The starting design is a 64-residue minibinder that lies along an exposed strand of its target, a fibrinogen C-terminal domain-containing protein from Eumetazoa.

The target sequence, which may be one domain of that protein: MKPSLSPSFLAYCDMVTNGGGWTIFQRRLDGSVDFYRGWHDYKQGFGNENGEYWLGLDRIHAMTSKGNFRLRIDLEDFEGNARYAEYDSFSVSDEADKYRLSIGKYSGTARDCLTSHNKMAFSTNDRDNDVYSKSCAVMYKGAWWYSSCHSSNLNGLYLRGNTSQYGTGVTWSCFKGLYYSLKISEMKIRPD

The starting binder: MLTSKDFKSVLIQMAPKGSNIAEIYDVPASYFPKDDEEFTKEVVKKIIEKLYPKYRVIWIFLIR

Predicted structure:
Amino acid sequence: MKPSLSPSFLAYCDMVTNGGGWTIFQRRLDGSVDFYRGWHDYKQGFGNENGEYWLGLDRIHAMTSKGNFRLRIDLEDFEGNARYAEYDSFSVSDEADKYRLSIGKYSGTARDCLTSHNKMAFSTNDRDNDVYSKSCAVMYKGAWWYSSCHSSNLNGLYLRGNTSQYGTGVTWSCFKGLYYSLKISEMKIRPD
Amino acid sequence: MLTSKDFKSVLIQMAPKGSNIAEIYDVPASYFPKDDEEFTKEVVKKIIEKLYPKYRVIWIFLIR
Repeated sequence: MKPSLSPSFLAYCDMVTNGGGWTIFQRRLDGSVDFYRGWHDYKQGFGNENGEYWLGLDRIHAMTSKGNFRLRIDLEDFEGNARYAEYDSFSVSDEADKYRLSIGKYSGTARDCLTSHNKMAFSTNDRDNDVYSKSCAVMYKGAWWYSSCHSSNLNGLYLRGNTSQYGTGVTWSCFKGLYYSLKISEMKIRPD
Repeated sequence: MLTSKDFKSVLIQMAPKGSNIAEIYDVPASYFPKDDEEFTKEVVKKIIEKLYPKYRVIWIFLIR
């Protein structure tokens, strides 16, 4: 009696951090993949599981709607400083509800730059669901759960450290501010 | 006592040993053994490890 099913999808697994078992759904490390993309790409996923990628909002919803998942975000600047944020629950809603973010209680060393995005709809450059009069995704060159507009922008442009381009980089404002684009970003989930 | 017939599906993350590229499966609970024993993550894990000995099981969710 053997299951003969193909896997539903592939993902990179962090087997080291805090006992391992983390499914990575977002990864930035070298700027090799263009993250300034539309709704279709963010829905389906893009990039390479061995490098930079976004898993896809449908896949993230499929996992996080079935049980309680913890979110971890690992960040690193170009000077070797590393920080993390954890949220004790994480889910995104379905497409009909615009993949709306739900997160639990913060802990970590990065300070909390995601709770201000809680309950916001996901927006891309061709799908404006934010709470601002203009498209935050177009203005800040990313895709995120924008409010009016953001305190984090991890799907932003890979601008490699200090930049004059305000808020458009791979940013976590609580860590390096809005004029610094991070070297490493990993967003990952594990059953709680 | 909950048996395999009390569940809809099983969500599994597992990877070939030595690889960090994991495979995510959502399989019907009917793929697992008879409905006369308790259906737990530990039972499912043992079955998977027997069927796929070159894999490591990372986590299991039982879906009702």

All structures here, and all verdicts on whether a mutation strengthens, weakens or preserves binding, are computed rather than measured.

The binder's second strand and the loop before it pair with the target backbone from S8 to C13. Its third strand lays side chains on target residues that include M15, K66, F69 and P191, while binder Y31, L51 and Y52 meet the target's N-terminal loop. Each mutant is made from, and compared with, the best design so far, called the parent.

## Mutant 1: A22F

Binder A22, in the second strand, shares a backbone hydrogen bond with target A11. Following A22F, the binder is predicted to bind far more weakly, and it cannot be placed reliably on the target. A phenyl ring may be too bulky to let the paired strands stay close.

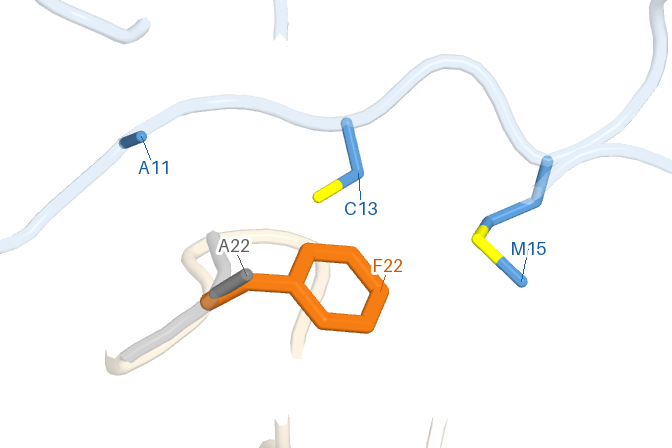
A22F beside target A11, C13 and M15, with the old side chain gray, the new one orange and target residues blue. Each close-up shows one of several predicted models, with close polar atoms joined by dashes; the text goes by what most predictions agree on, which may be fewer bonds.

## Mutant 2: Y25A

Further along that strand, Y25A removes a ring that rests against target S6 and P7. Our model estimates that this greatly diminishes binding. No dependable complex emerges. Alanine presumably gives up the ring's packing and offers the target loop nothing in exchange.

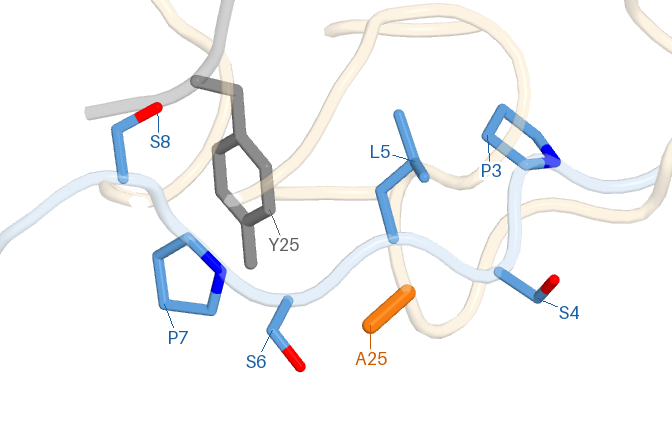
Y25A laid onto the parent's pose, with target P3, S4, L5, S6, P7 and S8.

## Mutant 3: A22K

A22K puts a long, charged side chain where the binder's backbone pairs with target A11. In the prediction, this variant looks like a much worse binder than the parent, and its position is uncertain. Lysine and phenylalanine differ in chemistry but are both much larger than alanine, which suggests that space is limited.

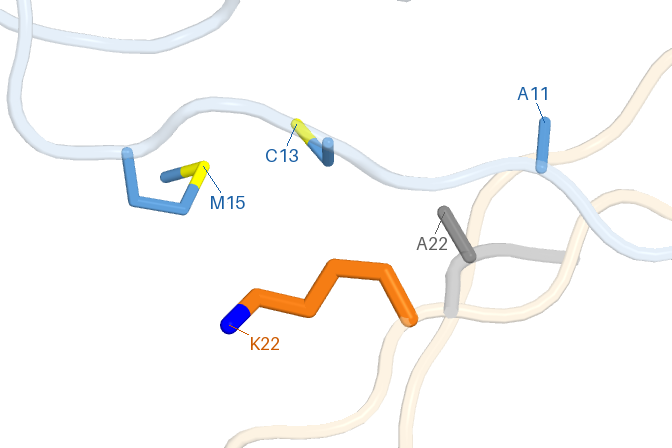
A22K with target A11, C13 and M15.

## Mutant 4: I21L

Binder I21, in the second strand, sits against target L10, E49 and N50. Relative to the parent, I21L is expected to be highly detrimental to binding. The model settles on no clear arrangement. Leucine only moves a branch point, so the cause may be a close steric fit or isoleucine's greater preference for strands.

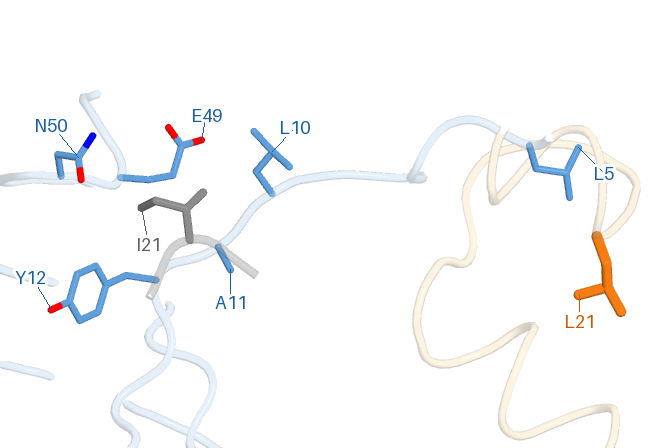
I21L laid onto the parent's pose, with target L5, L10, A11, Y12, E49 and N50.

## Mutant 5: Y25F

Y25F removes the hydroxyl from the binder ring that touches target S6 and P7. In this binder, the mutation sharply reduces predicted binding and leaves no trustworthy pose. The parent shows no hydrogen bond from that hydroxyl to the target, so its contacts do not explain the loss.

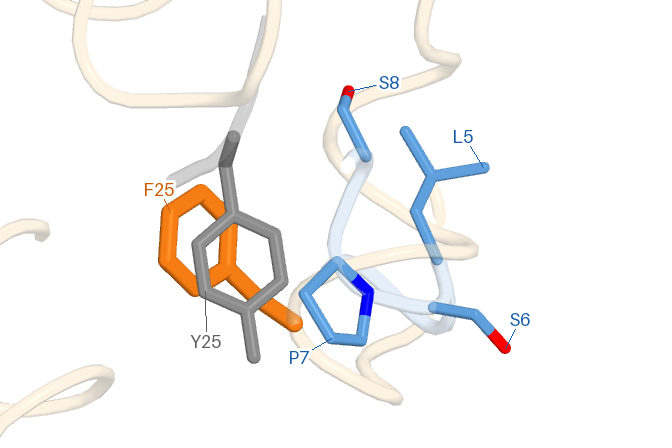
Y25F overlaid on the parent's pose, beside target L5, S6, P7 and S8.

## Mutant 6: W59R

In the third strand, binder W59 lies against target F69 and P191. Following W59R, the binder is expected to hold the target more weakly. Its placement is unclear, but a charged, flexible arginine is plausibly a poor substitute for a broad ring on this nonpolar patch.

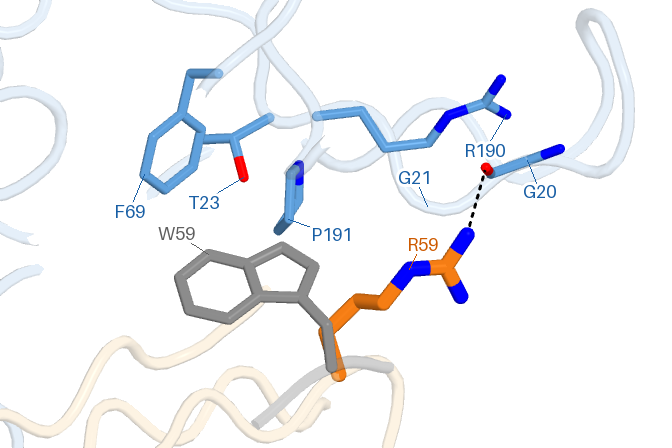
W59R with target G20, G21, T23, F69, R190 and P191.

## Mutant 7: Y52L

Y52, in a binder loop, hydrogen-bonds to the backbone of target P3. Our model estimates that Y52L weakens binding severely, and it finds no convincing complex. Leucine's side chain cannot form a hydrogen bond, so a tether to the target's N-terminus is probably lost.

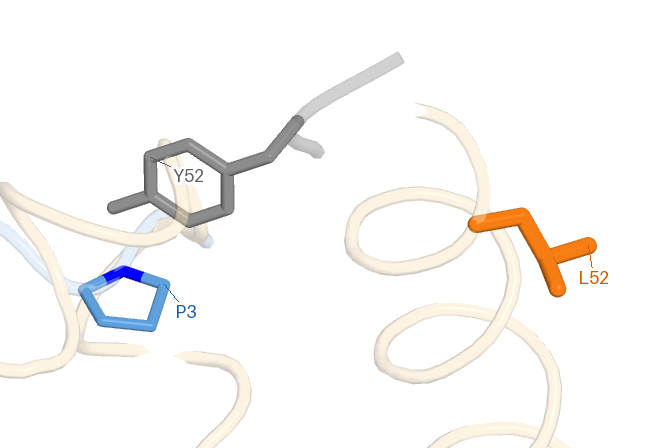
Y52L laid onto the parent's pose, beside target P3.

## Mutant 8: Y52V

Y52V replaces the same link to target P3 with a short, branched side chain. As modelled, this variant looks like a far poorer binder than the parent, with no reliable placement. Like leucine, valine lacks tyrosine's reach, ring and hydroxyl, and any of these could matter.

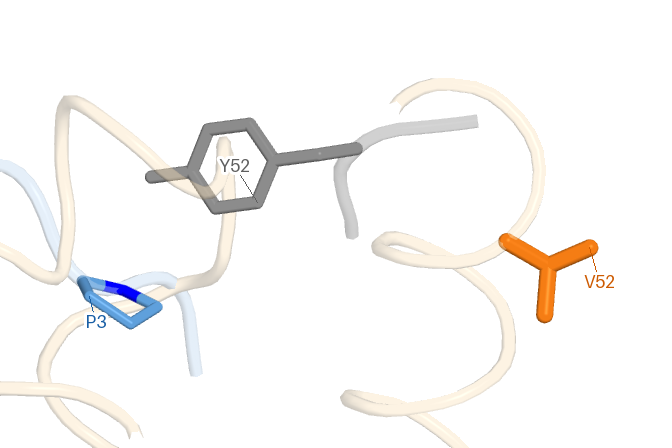
Y52V overlaid on the parent's pose, beside target P3.

## Mutant 9: N20W

Binder N20, in the loop before the second strand, touches and hydrogen-bonds to target Y12, while its backbone pairs with target C13. N20W is predicted to be very harmful to binding. The bound geometry is unresolved. A large indole probably cannot reproduce the compact polar contact at this end of the pairing.

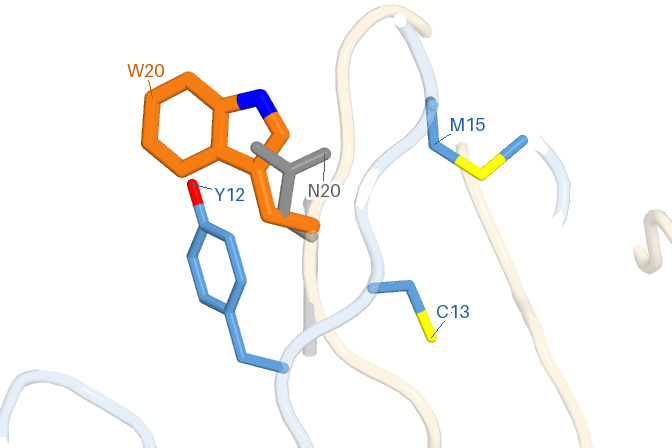
N20W with target Y12, C13 and M15.

## Mutant 10: Y25W

Y25W enlarges the binder ring that lies on target S6 and P7. In this binder, the mutation greatly reduces computed binding, and no credible pose results. Taken with phenylalanine, this suggests that an aromatic ring alone does not satisfy the site.

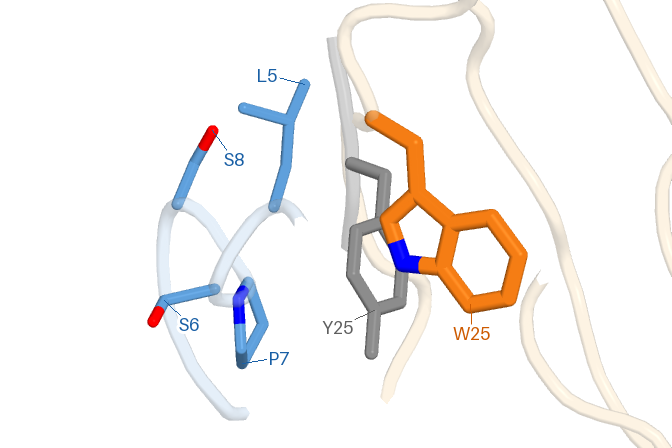
Y25W laid onto the parent's pose, with target L5, S6, P7 and S8.

## Mutant 11: Y25D

Y25D exchanges that ring on target S6 and P7 for a short, acidic side chain. Following this mutation, the binder is predicted to bind far more strongly, and the mutant becomes the parent.

Binder D25 lies against target K2, forms a salt bridge with it and hydrogen-bonds to target S8. Binder E23 also gains a salt bridge to K2, and binder D26 now touches target L5 and pairs with its backbone. In exchange, E23 leaves target P7, and binder I24 loses its backbone bond to S8. A small polar residue may let the target's N-terminal loop settle more favorably than either a bulky ring or a nonpolar alanine allows.

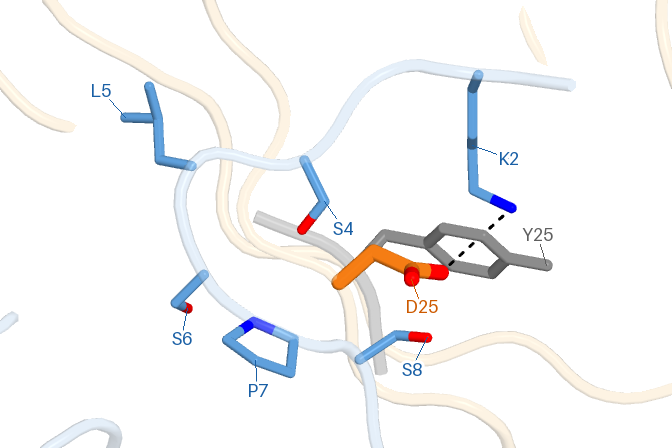
Y25D with target K2, S4, L5, S6, P7 and S8.

## Mutant 12: Y52F

In the new parent, binder Y52 rests on target K2 and hydrogen-bonds to its backbone. Our model estimates that Y52F diminishes binding. The ring touches target M1, K2 and P3, but the hydrogen bond is gone. Binder D25 and V27 also lose packing against K2, and binder P28 against P3. The hydroxyl probably helps position this loop, consistent with the leucine and valine results.

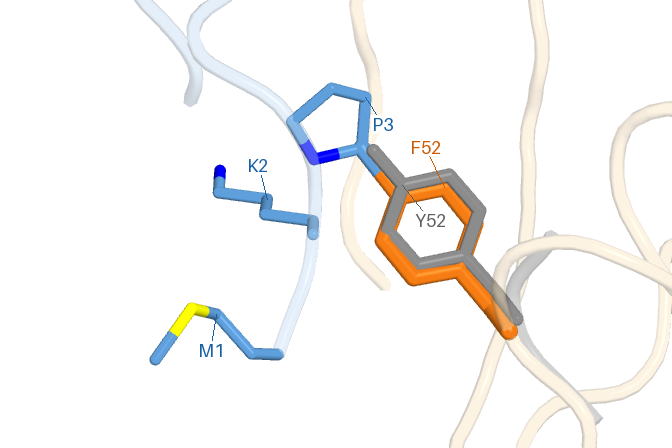
Y52F with target M1, K2 and P3.

## Mutant 13: D25S

D25S removes the charge from the binder residue that bridges to target K2 and hydrogen-bonds to target S8. In the model, this variant looks neither better nor worse than the parent, so D25 stays.

Serine only grazes target P7 and S8. Binder D26 loses its contacts with target L5, and binder V27 leaves K2, while binder Y52 gains packing on target P3. The D25 salt bridge therefore seems dispensable, and being small and polar may count for more than charge.

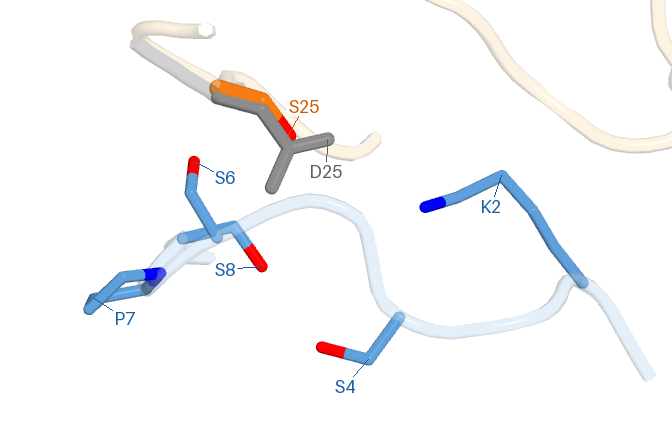
D25S with target K2, S4, S6, P7 and S8.

## Mutant 14: F61I

Binder F61, in the third strand, covers target G67, F69 and P191. Relative to the parent, F61I is expected to benefit binding, and it is carried forward with Y25D. Isoleucine keeps F69 and P191 but not G67, and binder P28 loses contact with target S4. These contacts do not explain the gain, though a beta-branched side chain may suit the strand better.

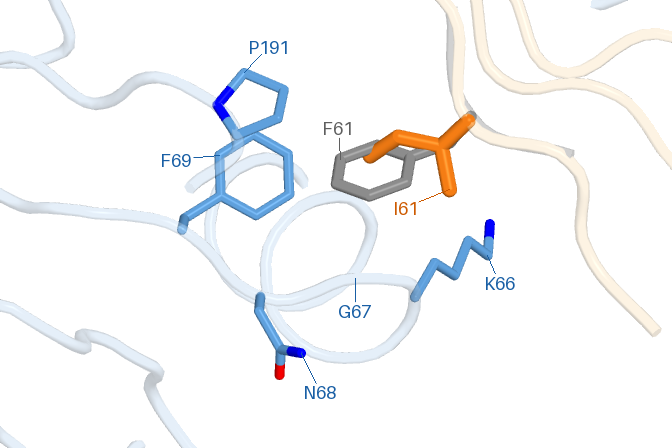
F61I with target K66, G67, N68, F69 and P191.

## Mutant 15: L11W

L11, in the binder's first strand, only brushes target M63, K66 and F69. In this binder, L11W reduces predicted binding. Tryptophan reaches target F9, A62, M63 and K66, but binder D26 loses its salt bridge to K66, and binder W59 its hydrogen bond to the backbone of target G21. The added bulk seems to disturb polar contacts worth more than the new packing.

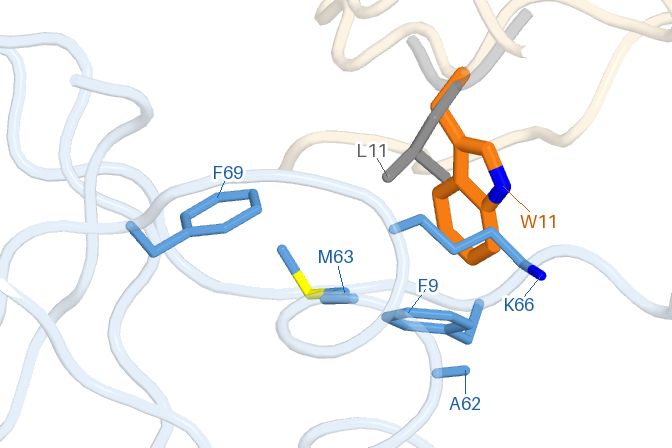
L11W with target F9, A62, M63, K66 and F69.

## Mutant 16: N20Y

N20Y places a phenol where the binder's asparagine engages target Y12 and the backbone of C13. Following this mutation, modelled binding is far weaker. Tyrosine keeps none of those interactions and makes only glancing contact with target L10 and A11. As with tryptophan, a large ring appears to fit this loop position poorly.

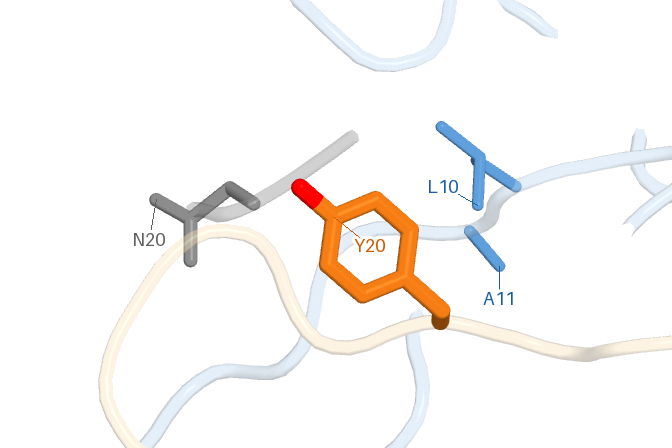
N20Y with target L10 and A11, the parent laid onto the mutant's pose.

## Mutant 17: W59L

In the current parent, binder W59 contacts target M63, F69 and P191 and hydrogen-bonds to the backbone of target G21. Our model estimates that W59L greatly diminishes binding. The binder shifts, leaving L59 against target L10. Binder E23 loses target K2 and L10, and binder I24 loses M63. Since arginine also falls short, the site probably needs tryptophan's combination of a broad nonpolar face and a hydrogen-bond donor.

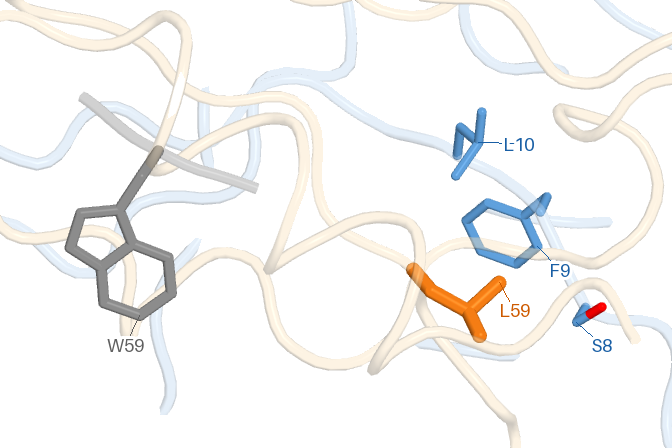
W59L with target S8, F9 and L10, the parent laid onto the mutant's pose.

## Mutant 18: I63V

I63V trims one carbon from a third-strand binder residue that leans on target K66. In the prediction, this variant looks like a better binder than the parent, and it is kept.

Valine scarcely reaches K66. Binder E23 moves its packing from target L10 to S8, while binder D25 now rests on S8 and hydrogen-bonds to target S4 instead. The smaller side chain may ease crowding while still favoring a strand, though the link to those distant changes is unclear.

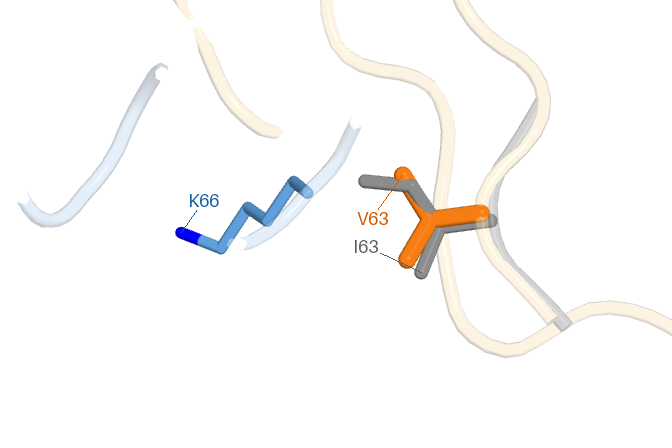
I63V beside target K66.

## The resulting design

The best design overall carries Y25D/F61I/I63V and is predicted to bind far better than the start.

Its sequence: MLTSKDFKSVLIQMAPKGSNIAEIDDVPASYFPKDDEEFTKEVVKKIIEKLYPKYRVIWIILVR

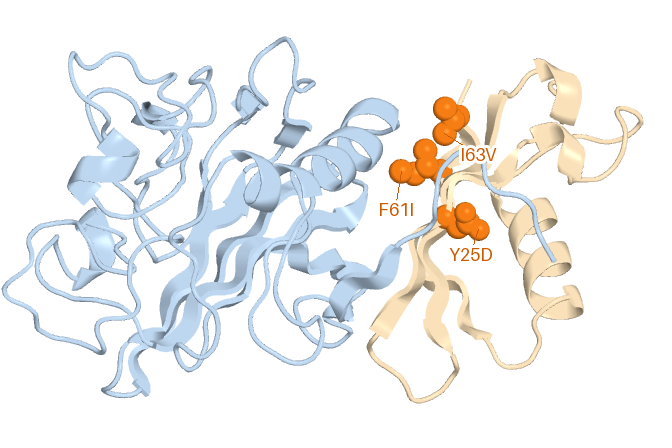
The whole final complex, with the target pale blue, the binder pale orange and the side chains of Y25D/F61I/I63V as orange spheres.

## What this target wants

The predictions favor a binder that pairs its backbone with the target's, here through binder N20, A22, I24 and D26 opposite target C13, A11, F9 and L5. Along that edge they prefer a compact, polar asparagine at position 20, isoleucine over leucine at 21, and a small alanine at 22.

Facing the target's N-terminal loop, they favor a small polar residue at binder position 25, where aspartate and serine do about equally well, and a tyrosine at 52 whose hydroxyl can reach the target backbone. On the nonpolar patch around target F69 and P191, binder W59 appears to be the anchor. Its strand does better with isoleucine than phenylalanine at 61, and with valine than isoleucine at 63.

The same predictions argue against large side chains at binder positions 20 and 22, rings or alanine at 25, and replacing Y52 or W59. They also disfavor tryptophan at 11, where extra packing comes with the loss of an existing salt bridge and hydrogen bond.